# Nanobody substitutions at a helical site on a DUF86 domain-containing protein

A lysine projects from a helix of the target, a DUF86 domain-containing protein, beside a patch of leucine and isoleucine side chains. All structures and effects on binding described here came from computational prediction, not from experiment.

Target sequence: MIYKKNQIALEDILKFCSKIEIYLKDMSKVDFENNEMVVDAVLRNLELIGEASKRLSNEFINKYLNIPWKKIIGLRNIVIHEYSDVDLDIIWDIVTKNIPETKENIQEIYHEIRNEKK

Starting nanobody: QVQLVESGGGLVQPGGSLRLSCAASGFRVFYYNMAWFRQAPGKEREGVSWLWAFEDTATYVDSVKDRFTISRHNANNTVYLQMNMLKPEDTAIYYCAASTSWNGRTGASGFDYWGQGTQVTVSS

Predicted starting complex, target first:
């Protein structure tokens, strides 16, 4: 049950990261800042990434410290509490640079876990 | 416009204390990795302590661990470095720095924004 809970949380995180990438495809920073619907969708998925990260066990978190779990959760707290005042310049940098790198690292962990017996 | 202004440097005797301040404008300090670096005469700029974006996590170089404390006051948008039990080898210009990356880089090349520095001199 604990392994399944961690596995499901990772799957959710990867899904939400992928949704952000899809929403931003072929979009410039100016396009993003001027599209309230896309901004809202991106912020919602950042919140969901943080929620899923909070479901990970402490043991799992401590094993994979190369993933910035605390930053992910901290960002979720900002999105929830300061939604209308969020700095879109910072969000753009996070979702175009930090989220793709984080997703790639989480994909590697997920693959490792699925191939554990090999 | 991102700006960082250090203050609180000065002359102090060995064993003394100083508190450095880094007032930030143009961004919220909680959203950035914030760090203190120092450069002694004839030496390369070295990292001293780090406070990571979106976290309450502090990191220190071993030579200052348990003597220095980095902290963040979001209401004042200011980062502090409390320096206790100061030694002559702590003599340096201290710089406040900021970055947005999530890769955990601690070196000066990983930081994009810099203050002008404040002199700390520890001398008997």
């Amino acid at each position: 049950m604990i392994y399944k809970k961690n596995q499901i949380a990772l799957e959710d995180i990867l899904k939400f990261c992928s949704k952000i990438e899809i929403y931003l495809k072929d979009m410039s920073k100016v396009d993003f800042e001027n599209n309230e619907m896309v901004v809202d969708a991106v912020l919602r998925n950042l919140e969901l990434i943080g929620e899923a990260s909070k479901r990970l066990s402490n043991e799992f978190i401590n094993k994979y410290l190369n993933i910035p779990w605390k930053k992910i959760i901290g960002l979720r707290n900002i999105v929830i509490h300061e939604y209308s005042d969020v700095d879109l310049d910072i969000i753009w940098d996070i979702v175009t640079k930090n989220i793709p790198e984080t997703k790639e690292n989480i994909q590697e962990i997920y693959h490792e876990i699925r191939n554990e017996k090999k | 416009q991102v700006q960082l202004v250090e203050s609180g440097g000065g002359l102090v005797q060995p064993g003394g204390s100083l508190r450095l301040s880094c007032a930030a404008s143009g961004f919220r300090v909680f959203y950035y990795n914030m760090a203190w670096f120092r450069q002694a005469p004839g030496k390369e700029r070295e990292g001293v302590s780090w406070l990571w974006a979106f976290e309450d996590t502090a990191t220190y170089v071993d030579s200052v661990k348990d003597r220095f404390t980095i902290s963040r006051h979001n209401a004042n948008n200011t980062v502090y470095l409390q320096m206790n039990m100061l030694k002559p080898e702590d003599t340096a210009i201290y710089y406040c720095a900021a970055s947005t990356s999530w890769n955990g880089r601690t070196g000066a090349s990983g930081f994009d924004y810099w203050g002008q520095g404040t002199q700390v001199t520890v001398s008997s």

Residues are numbered sequentially along each chain, not by an antibody scheme. Initially, the lysine, target K71, was contacted by binder N33 in CDR1, A53, F54 and E55 in CDR2, and W102 in CDR3. Each step made substitutions in the reference, the best nanobody up to that point.

## 1. F54L and D56G

These CDR2 substitutions greatly reduced predicted binding. F54 had lain against target K71, G74, L75, I78 and I94, whereas D56 had no steady contact. The variant could not be placed confidently, and the two effects could not be separated.

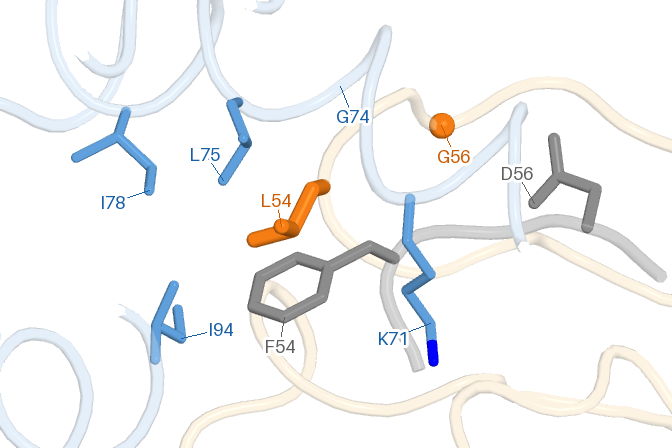
F54L and D56G near target K71, L75, I78 and I94, with old side chains gray, new ones orange and target residues blue. Throughout, dashed lines are the polar contacts of just the one model drawn; some don't hold up in repeat predictions, and the text doesn't count them.

## 2. S101P and G104S

With this CDR3 pair, predicted binding improved. S101 had only grazed target N98; proline packed against target I90 and hydrogen-bonded through its backbone to K71. Binder W102 gained contacts with target I72 and T102, while position 104 still made no steady contact. Proline may have stiffened the loop in a useful shape. Both substitutions entered the reference.

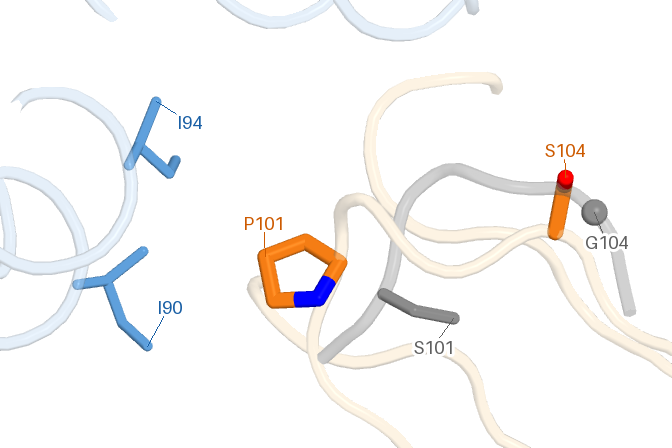
S101P and G104S near target I90 and I94, with the old binder superposed on the new pose.

## 3. F54R

F54R was far inferior by the score, and no reliable pose emerged. Arginine probably suited neither the nonpolar surface that F54 had covered nor the positive charge of target K71.

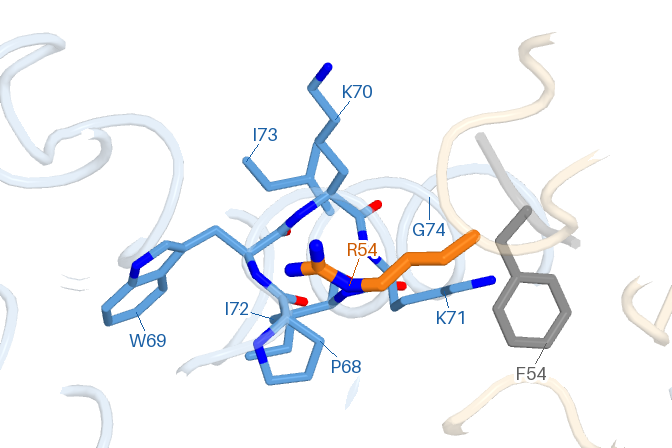
F54R superposed on the earlier pose, beside target residues P68 to G74.

## 4. R28K and N103D

Predicted binding was reduced by R28K in CDR1 with N103D in CDR3. R28 had formed a salt bridge and hydrogen bond with target D85, which lysine scarcely reached. Position 103 remained marginal to target K71, but binder A53 and E55 lost their contacts with that lysine. Either substitution could have been responsible.

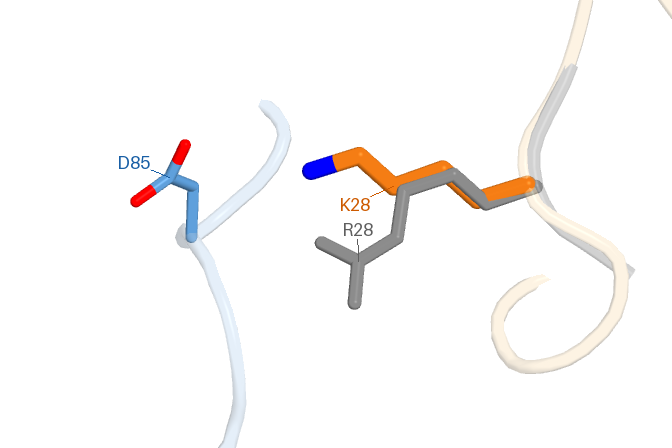
R28K beside target D85.

## 5. N33S

N33S, in CDR1, sharply reduced predicted binding and left the pose uncertain. Asparagine had hydrogen-bonded to target K71; serine was perhaps too short to do so, or supported the loop less well.

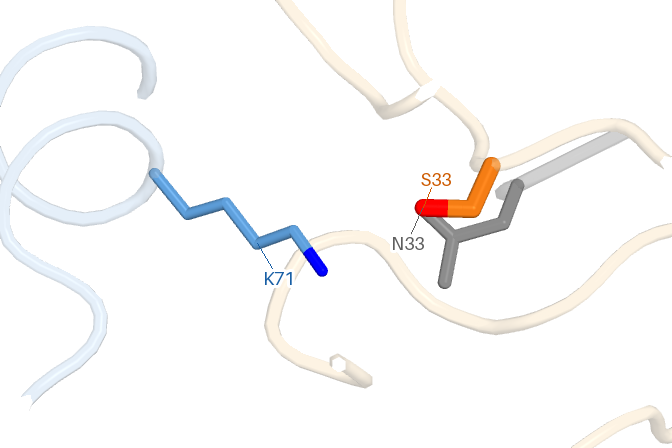
N33S beside target K71.

## 6. Y31R and N103G

Together, Y31R in CDR1 and N103G were far inferior by the score. Y31 had packed against target D87 and I90 and hydrogen-bonded to the D87 backbone, while N103 only brushed K71. Without a dependable pose, the loss could not be traced to particular contacts.

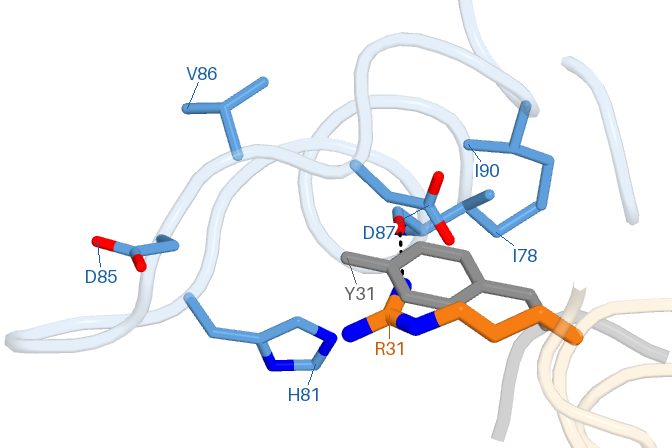
Y31R near target I78, V86, D87 and I90.

## 7. N33P

Predicted binding fell steeply with N33P, and no convincing complex formed. Proline lacks the side-chain amide that had bonded to target K71, and may also have strained the backbone.

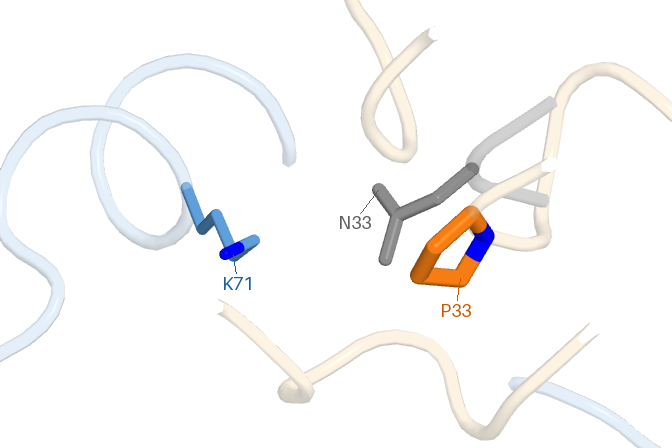
N33P beside target K71.

## 8. Y32F and N33P

This CDR1 pair also greatly reduced predicted binding, leaving no trustworthy pose. Y32 had rested on target I90 and N33 had bonded to K71. Since N33P alone sufficed for such a loss, little could be learned about removing the tyrosine hydroxyl.

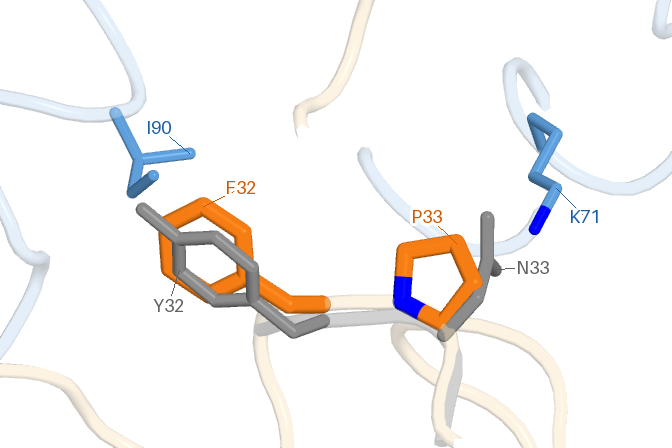
Y32F and N33P superposed on the earlier pose, near target K71 and I90.

## 9. Y31R

Alone, Y31R was inferior by the score. Arginine exchanged the tyrosine's contacts with target D87 and I90 for packing on V86 and a hydrogen bond to the D85 backbone. Binder R28 lost its hold on target D85, and binder F30 left target I78. The aromatic ring apparently fitted this partly nonpolar edge better.

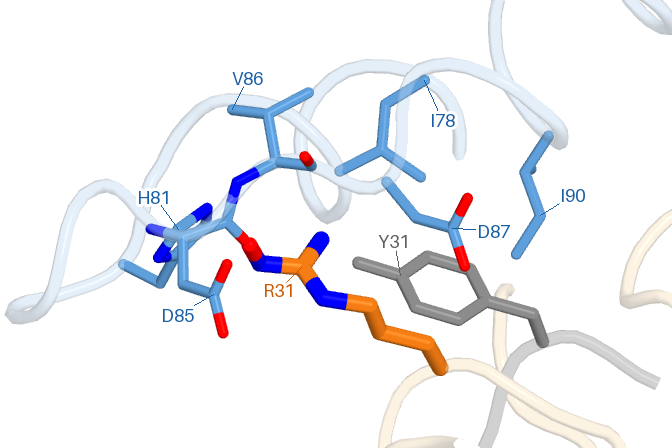
Y31R among target I78, D85, V86, D87 and I90.

## 10. F54Q and P101R

Predicted binding was reduced by F54Q with P101R, and the pose shifted. Glutamine left the hydrophobic patch for target K70. Arginine gave up the proline's contacts with target K71 and I90 and approached K97, a like charge. Lost nonpolar packing and repulsion may both have contributed.

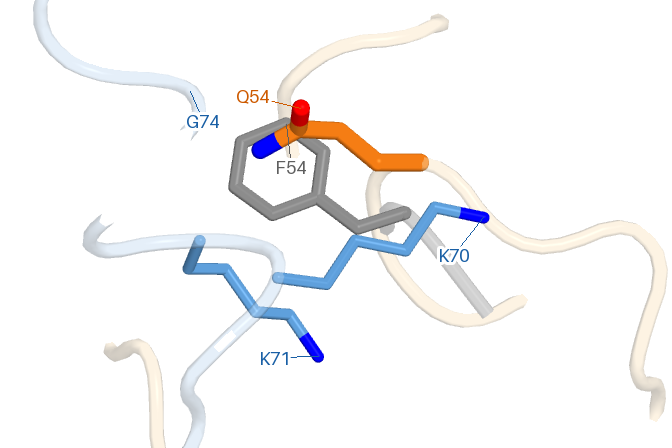
F54Q near target K70, K71 and G74, with the old binder superposed on the new pose.

## 11. W102Y

W102Y, in CDR3, was inferior by the score. Tyrosine kept the packing on target P68, K71, I72, I94 and N98, but lost L75 and the hydrogen bond to target T102. The larger indole probably filled this pocket more completely.

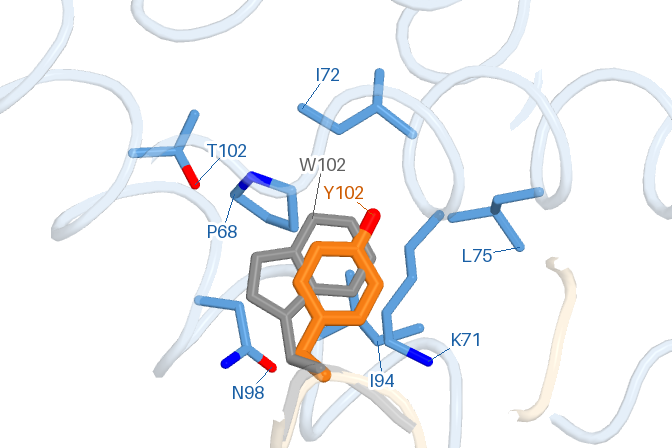
W102Y among target P68, K71, I72, L75, I94, N98 and T102.

## 12. F54L

On its own, F54L greatly improved predicted binding and was carried forward. Leucine retained target K71, L75 and I78, relinquished G74 and I94, and added a backbone hydrogen bond to N77. Binder Y31 gained packing on target I78 and V86, and binder T100 on target I90, although R28 lost its bonds to target D85.

The smaller hydrophobic side chain may have let the loops settle more favorably. Step 1 had included D56G and lacked the CDR3 substitutions; either difference could explain the contrast.

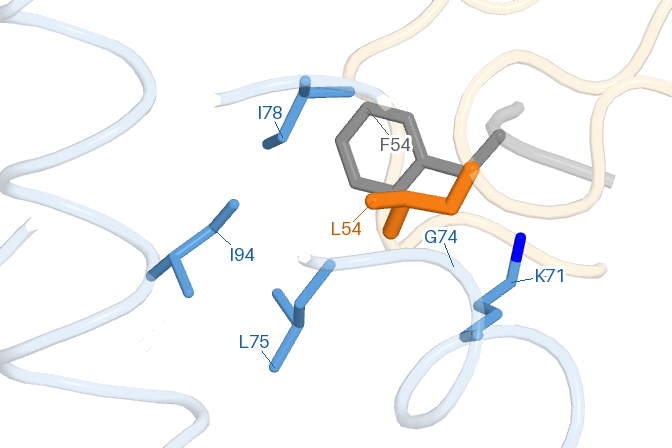
F54L among target K71, G74, L75, I78 and I94.

## 13. P101S

Restoring serine with P101S was far inferior by the score. The backbone bond to target K71 and packing on I90 disappeared, and binder L54 lost target L75 and N77. This isolated the proline's contribution and suggested that it also helped to seat CDR2.

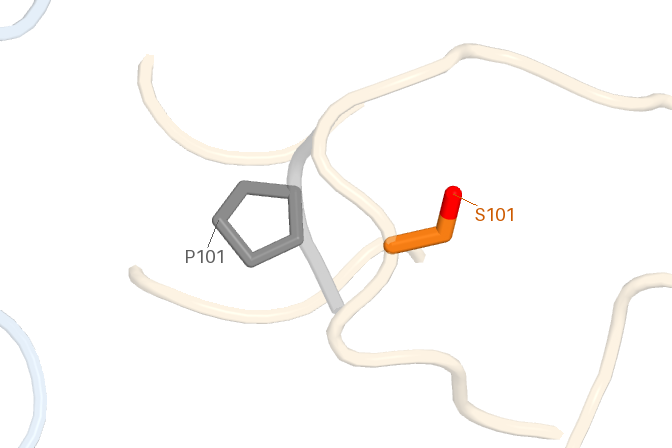
P101S with the old binder superposed on the new pose and no target residue close enough to be drawn.

## 14. E55R and S104N

Predicted binding dropped heavily with E55R in CDR2 and S104N in CDR3, and the pose became unreliable. E55 had packed on target K70 and K71 and formed a salt bridge with K71; S104 had hardly met the target. Charge reversal beside two lysines was the likelier cause, though it was not tested alone.

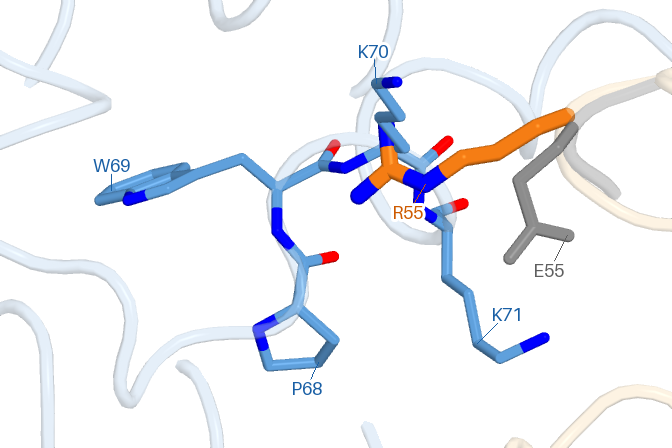
E55R superposed on the earlier pose, near target P68, W69, K70 and K71.

## 15. F30L and P101W

F30L in CDR1 with P101W was far inferior by the score. Position 30 moved from target I78 to I80. Tryptophan kept the backbone bond to K71 but traded I90 for packing on K71, L75, I94 and N98, while binder L54 and E55 lost packing on K71. The bulky ring may have crowded its neighbors, but F30L could also have contributed.

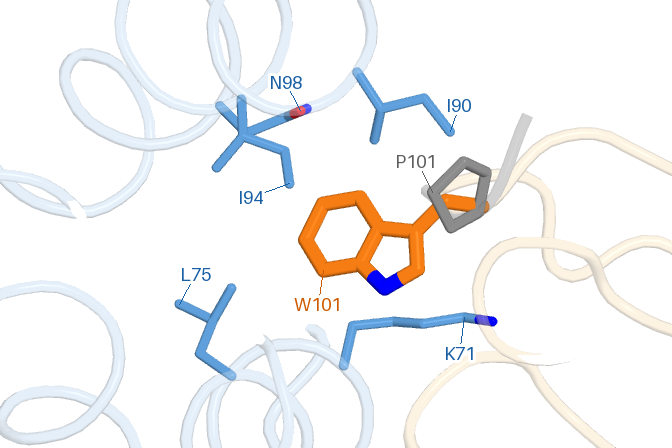
P101W among target K71, L75, I90, I94 and N98.

## 16. N103G

N103G left predicted binding essentially unchanged and was not retained. Both residues hydrogen-bonded to target K71 through the backbone, which plausibly made the side chain dispensable.

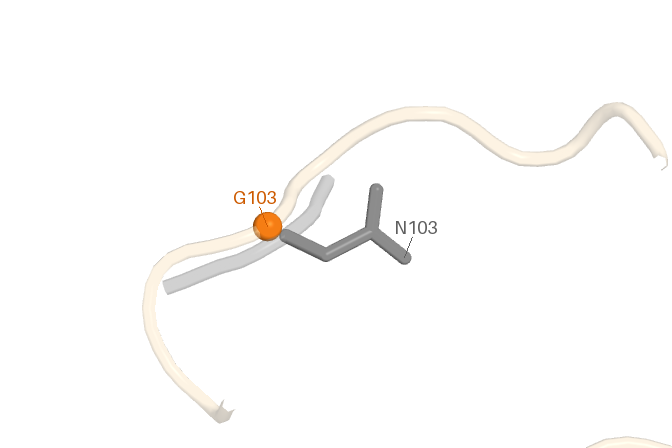
N103G, with no target residue close enough to be drawn.

## 17. A53R and L54D

These CDR2 substitutions greatly reduced predicted binding and shifted the pose. Alanine had made no steady contact, whereas arginine lay against target I78. Aspartate gained a salt bridge to K71 but lost the leucine's contacts with L75 and N77. The new ion pair apparently did not offset placing two charges on a nonpolar surface.

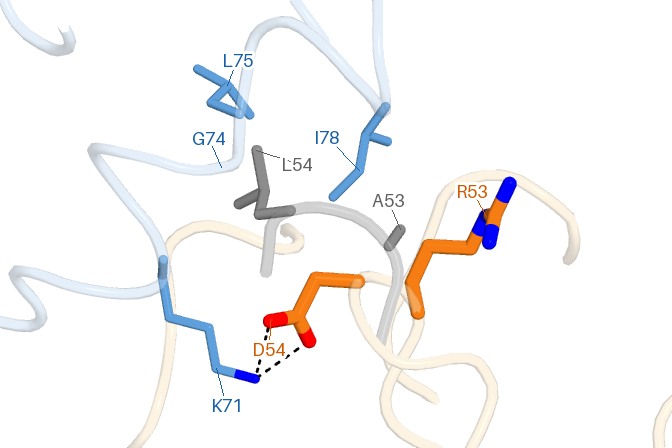
L54D and A53R near target K71, G74, L75 and I78.

## 18. F30W

With F30W the score was about the same, and the reference stood. The ring moved from target I78 to H81 and Y83, seemingly exchanging one packing surface for a comparable one.

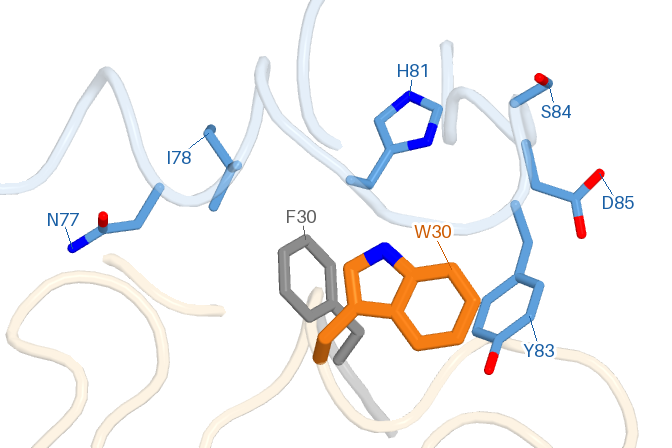
F30W near target I78, H81 and Y83.

## Final design and preferences of the site

The best design came from step 12 and carried F54L, S101P and G104S. Its predicted binding was greatly improved over the start, and its interface was modelled with confidence.

Final nanobody: QVQLVESGGGLVQPGGSLRLSCAASGFRVFYYNMAWFRQAPGKEREGVSWLWALEDTATYVDSVKDRFTISRHNANNTVYLQMNMLKPEDTAIYYCAASTPWNSRTGASGFDYWGQGTQVTVSS

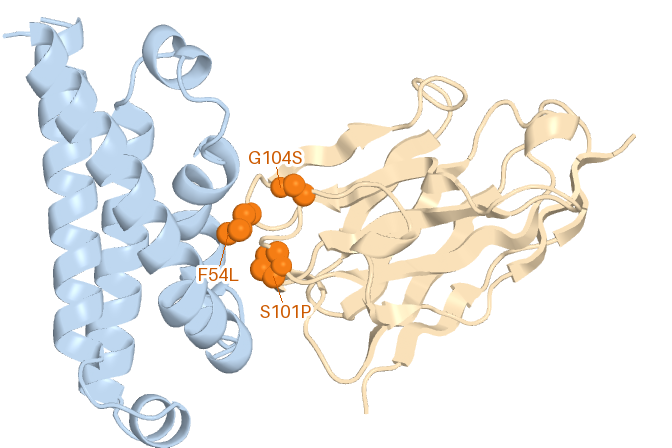
The whole final complex, with the target pale blue, the binder pale orange and side chains differing from the start as orange spheres.

The predictions favored surrounding target K71 with an acidic side chain, binder E55, and backbone hydrogen bonds from positions 101 and 103. The neighboring hydrophobic surface was best served by leucine at binder position 54, against target L75 and I78, proline at 101, against I90, and tryptophan at 102, in the pocket lined by P68, I72, L75, I94 and N98. Aromatic binder residues 30 to 32 covered target I78, V86 and I90, and framework N74 bonded to target Y83.

Positions 30 and 103 tolerated tryptophan and glycine, respectively, while the value of S104 remained unresolved. Asparagine was preferred at 33 when tested, although its bond to K71 was absent from the final interface. The predictions argued against serine or proline at 33, arginine at 31, serine at 101 and tyrosine at 102. They also disfavored charged or polar residues at 54, a positive charge at 55 and bulky residues at 101, though most of that evidence came from paired substitutions.